# Mutating a nanobody against a DUF2584 domain-containing protein

An isoleucine on one strand of the target marks the binding site, with a phenylalanine, an alanine and a tryptophan of the starting nanobody gathered around it. The target is a DUF2584 domain-containing protein from the Terrabacteria group. Every structure and outcome here is a prediction, and nothing is measured.

Target sequence: MGMPCEVNSILKLKPTQGYPTALKPEHSYIGQKEGYRLFPIDVPIPLVDQAWMAHADVIITKLTWAEGVTHLEFKLARLYPSPFSVKG

Starting nanobody: QLQLVESGGGLVQAGGSLRLSCTASGFAAQMGWFRQGPGKEREFVASILWDGRSKYYADSVKGRFTISRDNAKNTLYLQMNSLKSEDTAVYYCAAIGPGYSIGSTDPSEFKYWGKGTRVTVSS

Numbering runs sequentially along each chain and follows no antibody scheme. The isoleucine is target Ile30, and the surrounding strands also carry His27, Tyr29, Lys62 and Glu73. Each step mutates the parent, the best design so far.

## 1. L49N

Binder Leu49 only grazes target Glu73. With asparagine in its place, predicted affinity falls sharply. Asn49 keeps that marginal contact, but binder Trp50 leaves target Ile30 and His71, and binder Ser101 stops packing against target His27. The leucine probably helps position its neighbours.

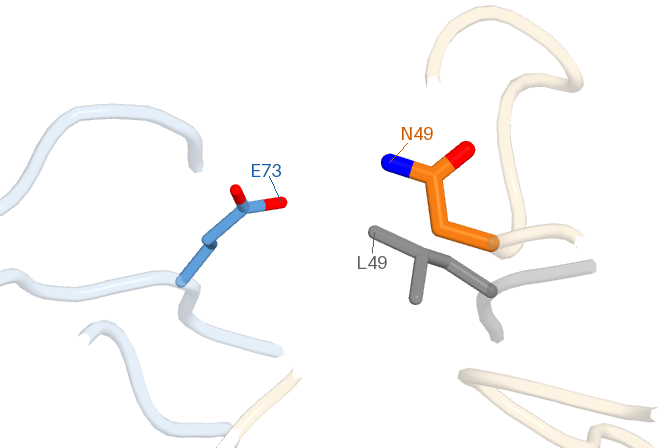
L49N beside target Glu73, with the old side chain gray, the new one orange and target residues blue. In every panel, a dashed line is a polar contact in that particular model; only those that persist from model to model count as bonds in the text.

## 2. Q30A/S101D

Binder Gln30 has no lasting target contact, while Ser101 hydrogen-bonds to target His27 and rests against it and Tyr29. The pair comes out behind in the prediction. Ala30 also lacks a partner, and Asp101 keeps His27 but loses Tyr29. A carboxylate may be a poor match for this aromatic patch.

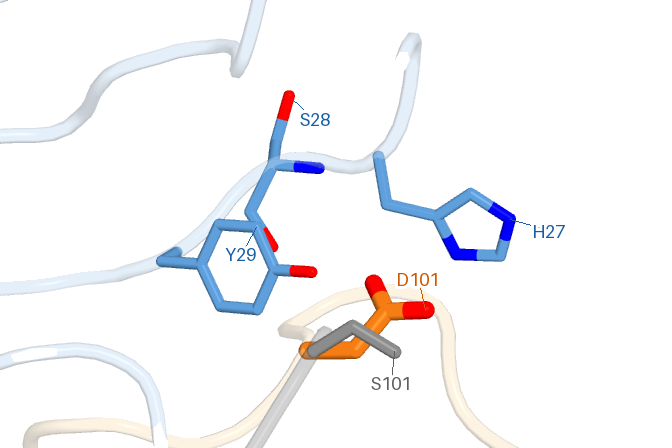
S101D with target His27, Ser28 and Tyr29.

## 3. D51E/R53Q/G99L

Binder Asp51 forms a salt bridge with target Lys62, binder Arg53 sits near that same positive charge, and binder Gly99 hydrogen-bonds backbone to backbone with target Thr21. Predicted binding is much weaker, and the complex cannot be placed reliably. Leucine may crowd the backbone pairing, though any of the three mutations could be responsible.

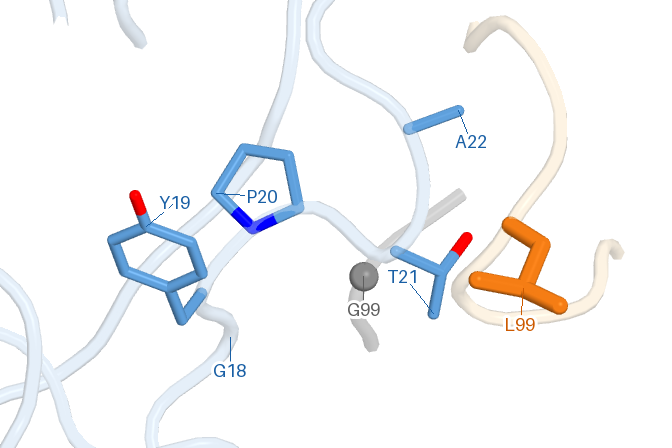
G99L laid onto the parent's pose, with target Gly18 through Ala22.

## 4. Q30A/L49I/P98L

Binder Gln30 has no target partner, Leu49 brushes target Glu73, and binder Pro98 just reaches target Gly18. Predicted affinity rises, and this variant becomes the parent. Leu98 lies against target Gly18, Ile30 and Gln32, and binder Phe27 also gains Gln32. Binder Ala30 and Ile49 remain peripheral, so the leucine's added nonpolar contact is a plausible cause, though this step does not isolate it.

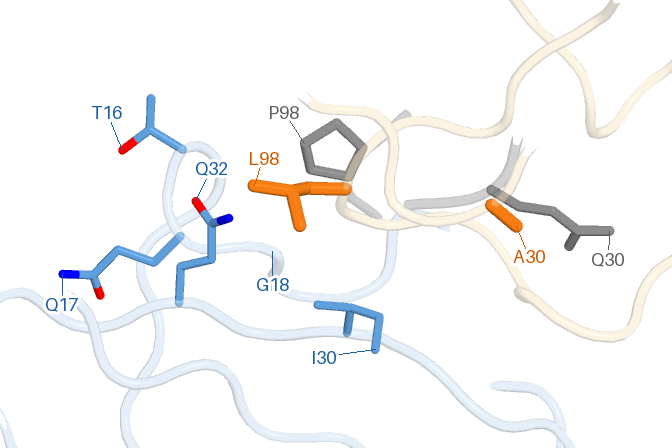
P98L and Q30A with target Thr16, Gln17, Gly18, Ile30 and Gln32.

## 5. L98P

Binder Leu98, resting on target Gly18, Ile30 and Gln32, returns to proline. The reversal is expected to hurt greatly. Pro98 only skims target Pro15 and Thr21, and binder Phe27 loses Gln32. This isolates the leucine as important in the parent, probably because it fills space that proline cannot reach.

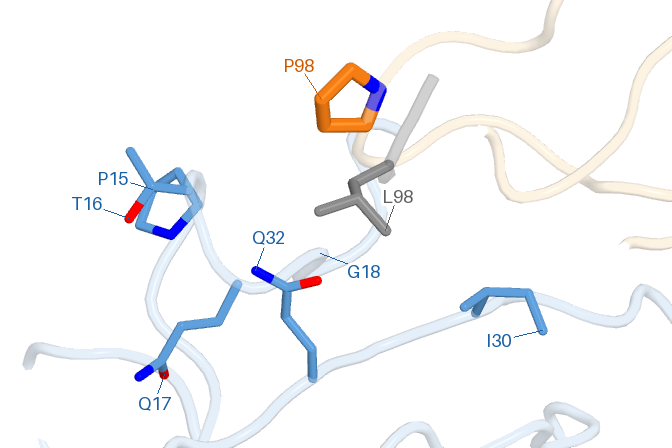
L98P with target Pro15 through Gly18, Ile30 and Gln32.

## 6. S54K

Binder Ser54 makes no persistent contact with the target. Lysine comes out ahead in the prediction and is carried forward. Lys54 forms a salt bridge with target Glu73, and binder Arg53 now pairs with Glu73 too while leaning on target Lys62. The long, positive side chain seems to answer an acidic spot beyond serine's reach.

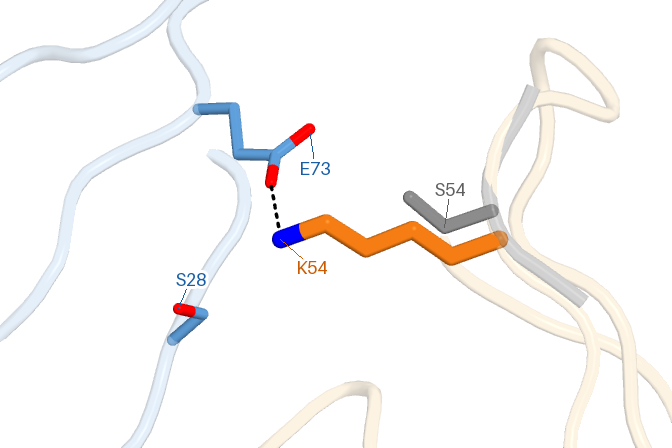
S54K with target Ser28 and Glu73.

## 7. D51P/G99N/I102D

Binder Asp51 pairs with target Lys62. Binder Gly99 and Ile102 make backbone hydrogen bonds to target Thr21 and Ser28 respectively, and Ile102 also covers target Ser28 through Ile30 and Glu73. Predicted affinity falls steeply, with no dependable binding geometry. Aspartate near Glu73 could be repelled, but there are no reliable contacts to separate the causes.

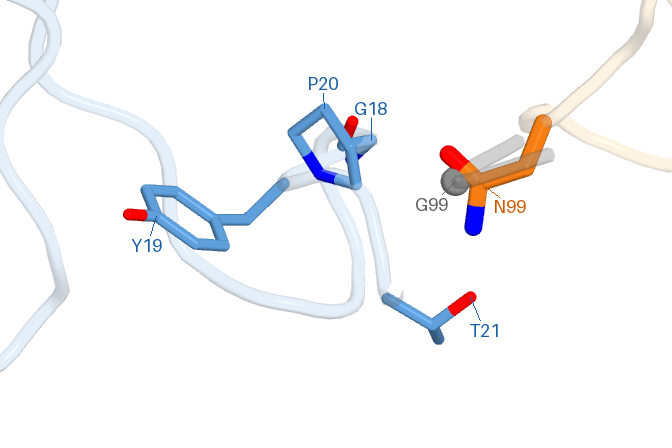
G99N with target Gly18, Tyr19, Pro20 and Thr21.

## 8. F27Y/Y100F

Binder Phe27 touches target Gln32 and His71, and binder Tyr100 lies on target Thr21. Adding one hydroxyl and removing the other leaves predicted binding much weaker. Tyr27 retains only His71, while Phe100 still meets Thr21. So small a change in contacts does not readily explain the size of the drop.

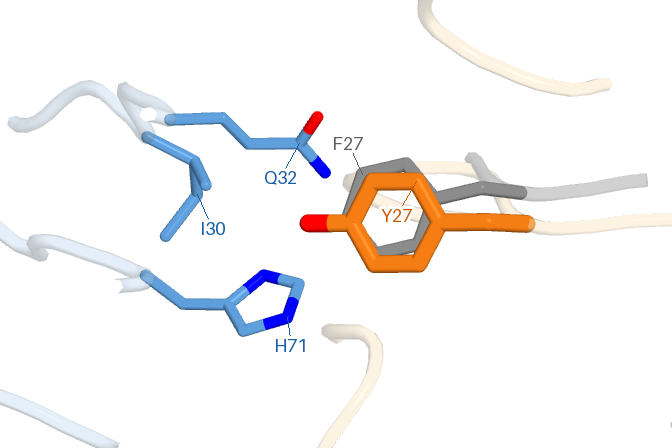
F27Y with target Ile30, Gln32 and His71.

## 9. W50N/S101L

Binder Trp50 spans target Ile30, Thr64 and His71, and binder Ser101 hydrogen-bonds to target His27. This variant comes out far behind in the prediction. Asn50 has no lasting contact, and Leu101 sits against target His27 and Tyr29 without the hydrogen bond. New packing elsewhere, including binder Ile96 on target Ile30, apparently cannot replace the broad indole ring.

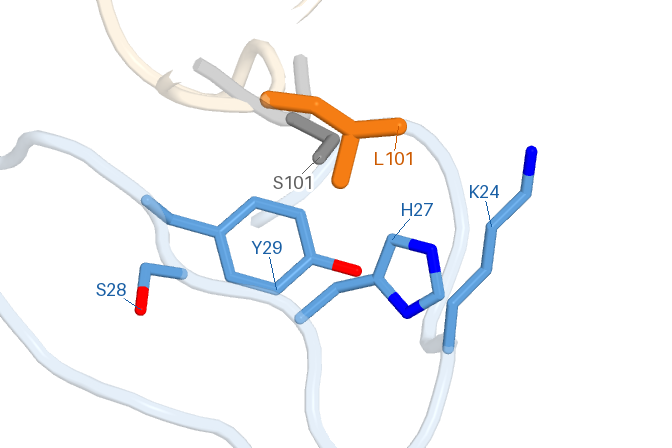
S101L with target Lys24, His27, Ser28 and Tyr29.

## 10. S101D

Binder Ser101, which touches and hydrogen-bonds to target His27, now changes alone. Predicted affinity falls. Asp101 keeps both interactions, so the contacts offer no explanation. One possibility is the cost of stripping water from a charged group that gains no salt bridge.

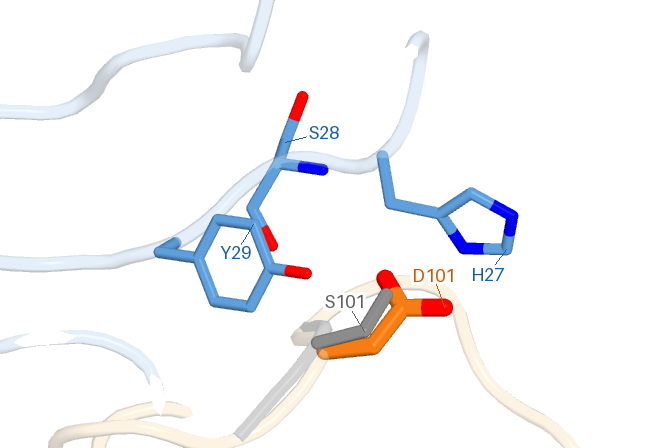
S101D beside target His27, Ser28 and Tyr29.

## 11. W50V/L98V/S101Y

Binder Trp50 covers target Ile30, Thr64 and His71; binder Leu98 meets target Gln17, Ile30 and Gln32; and binder Ser101 bonds to target His27. Together the mutations are expected to hurt badly. Val50 merely brushes target Lys62, Val98 stays well surrounded, and Tyr101 touches His27 without a hydrogen bond. Losing the tryptophan's surface is again a likely contributor, though it is not isolated.

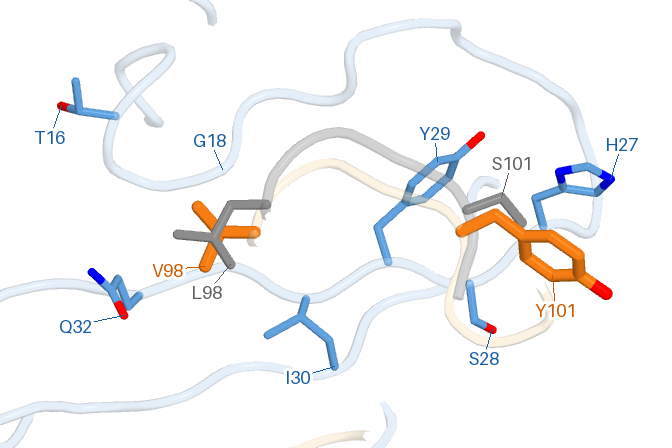
L98V and S101Y with target Gly18, His27, Tyr29, Ile30 and Gln32.

## 12. F27I/G99V/Y100K

Binder Phe27 rests on target Gln32 and His71, while binder Gly99 and Tyr100 both engage target Thr21. Predicted binding is far weaker, and no trustworthy pose emerges. The same happens in steps 3 and 7, which also replace Gly99. That pattern suggests little room for a side chain there, although other mutations accompany it each time.

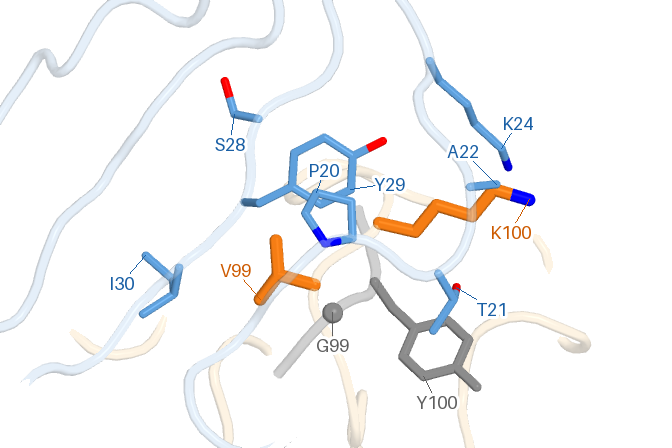
G99V and Y100K laid onto the parent's pose, with target Pro20, Thr21, Ala22, Lys24 and Tyr29.

## 13. I49T/R53S/S101D

Binder Ile49 grazes target Glu73, binder Arg53 bridges to Glu73 beside target Lys62, and binder Ser101 bonds to target His27. The combination comes out behind in the prediction. Thr49 and Ser53 lose touch with the target, Asp101 keeps His27, and binder Trp50 slips off target Ile30. Since S101D alone is already unfavourable, the effects of the other two remain unclear.

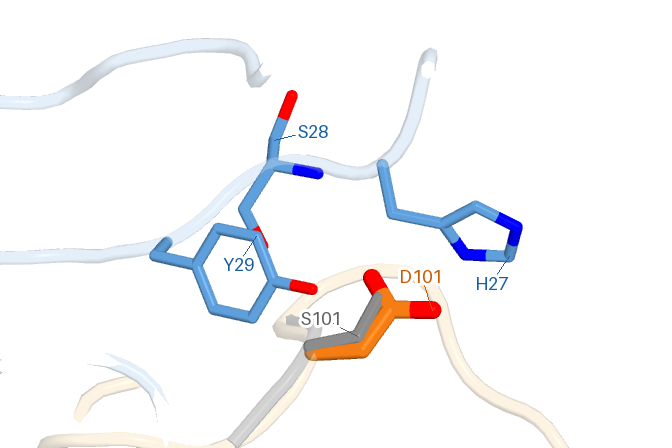
S101D near target His27, Ser28 and Tyr29.

## 14. I102H

Binder Ile102 pairs its backbone with target Ser28 and nestles against target Ser28, Tyr29, Ile30 and Glu73. With histidine, predicted affinity falls a long way. His102 preserves the backbone bond and most of the packing, and it hydrogen-bonds to Glu73. The polar bond apparently does not compensate for the fit of a branched aliphatic group.

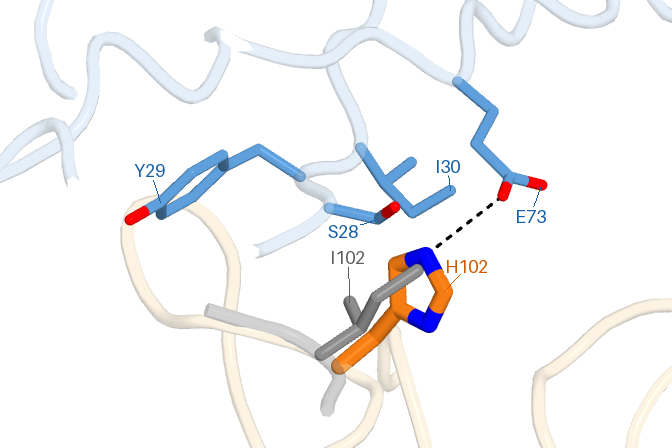
I102H with target Ser28, Tyr29, Ile30 and Glu73.

## 15. K54Y/L98V

Binder Lys54 holds a salt bridge to target Glu73, and binder Leu98 contacts target Gln17, Ile30 and Gln32. Predicted binding is much weaker. Tyr54 scarcely reaches Glu73, Val98 shifts to target Thr16 and Gly18, and binder Trp50 loses target Ile30. Both the missing charge pair and the reduced cover on Ile30 probably count.

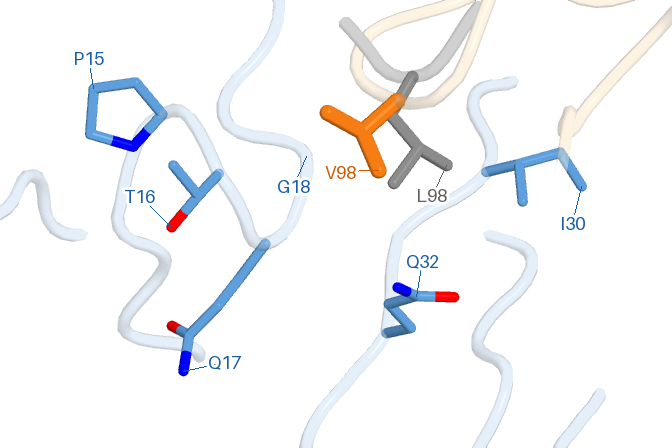
L98V with target Pro15 through Gly18, Ile30 and Gln32.

## 16. I102Y

Binder Ile102, lying along target Ser28 through Ile30 and against Glu73, becomes tyrosine. The mutant comes out far behind in the prediction. Tyr102 keeps all those partners and the backbone bond, and adds a hydrogen bond to Glu73, so lost contacts are not the explanation. As with histidine, a flat ring may fit less comfortably than isoleucine.

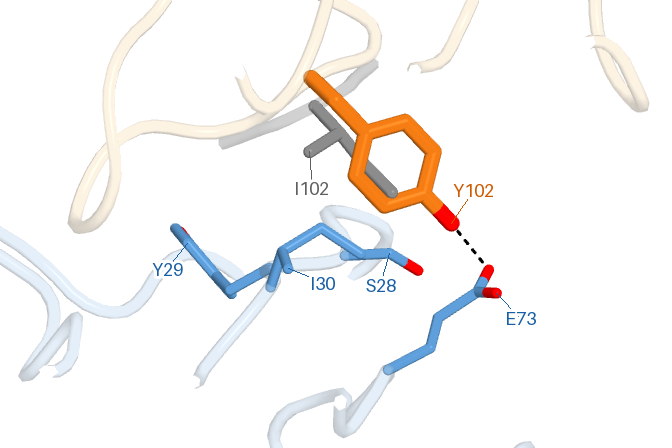
I102Y with target Ser28, Tyr29, Ile30 and Glu73.

## 17. R53S/S101P

Binder Arg53 pairs with target Glu73 but presses against the like-charged target Lys62, and binder Ser101 hydrogen-bonds to target His27. The two mutations together are expected to help, and both are kept. Ser53 only brushes Lys62, while Pro101 gives up the hydrogen bond and lies against target His27 and Tyr29. Less repulsion, added ring packing or a stiffer loop could each contribute, and neither mutation is tested alone.

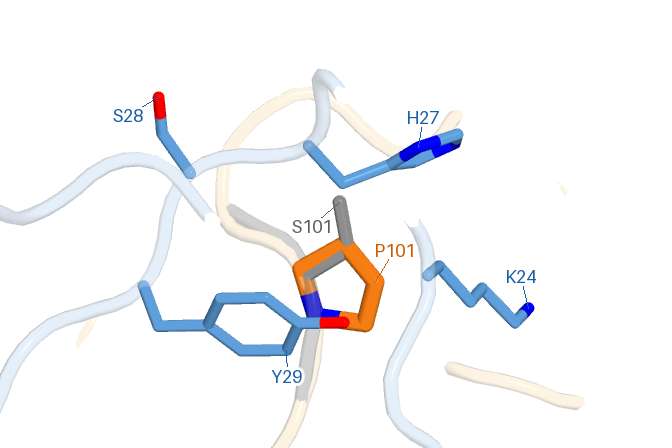
S101P with target Lys24, His27, Ser28 and Tyr29.

## The resulting design

The best design is the one from step 17, carrying Q30A/L49I/R53S/S54K/P98L/S101P. Its predicted binding is far stronger than that of the starting nanobody, and its interface is modelled with confidence.

Final nanobody: QLQLVESGGGLVQAGGSLRLSCTASGFAAAMGWFRQGPGKEREFVASIIWDGSKKYYADSVKGRFTISRDNAKNTLYLQMNSLKSEDTAVYYCAAIGLGYPIGSTDPSEFKYWGKGTRVTVSS

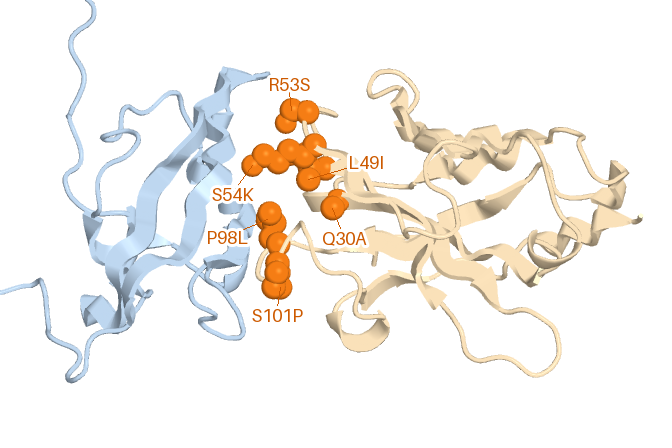
The whole final complex, with the target pale blue, the binder pale orange and side chains that differ from the start as orange spheres.

## What this target wants from a binder

The predictions favour nonpolar cover around target Ile30, supplied by a broad tryptophan at binder position 50, leucine at 98 and isoleucine at 102. Single mutations support the last two, while the evidence for Trp50 comes from combinations. An aliphatic residue at binder position 49 appears to support the tryptophan, and binder Phe27 extends the patch to target Gln32.

Binder Gly99 and Ile102 fasten their loop to the backbone of target Thr21 and Ser28, with binder Tyr100 resting on Thr21. At binder position 101, a compact, uncharged serine or proline suits target His27 and Tyr29. Among charges, the predictions favour binder Lys54 opposite target Glu73. The final model also pairs binder Asp51 with target Lys62 and binder Glu109 with target Lys24, and does without arginine at 53.

On the binder, the predictions argue against asparagine at 49, proline at 98, aspartate at 101 and aromatic rings at 102, even when a ring adds a hydrogen bond. Less directly, they also disfavour shrinking Trp50, adding a side chain at Gly99 and combining F27Y with Y100F.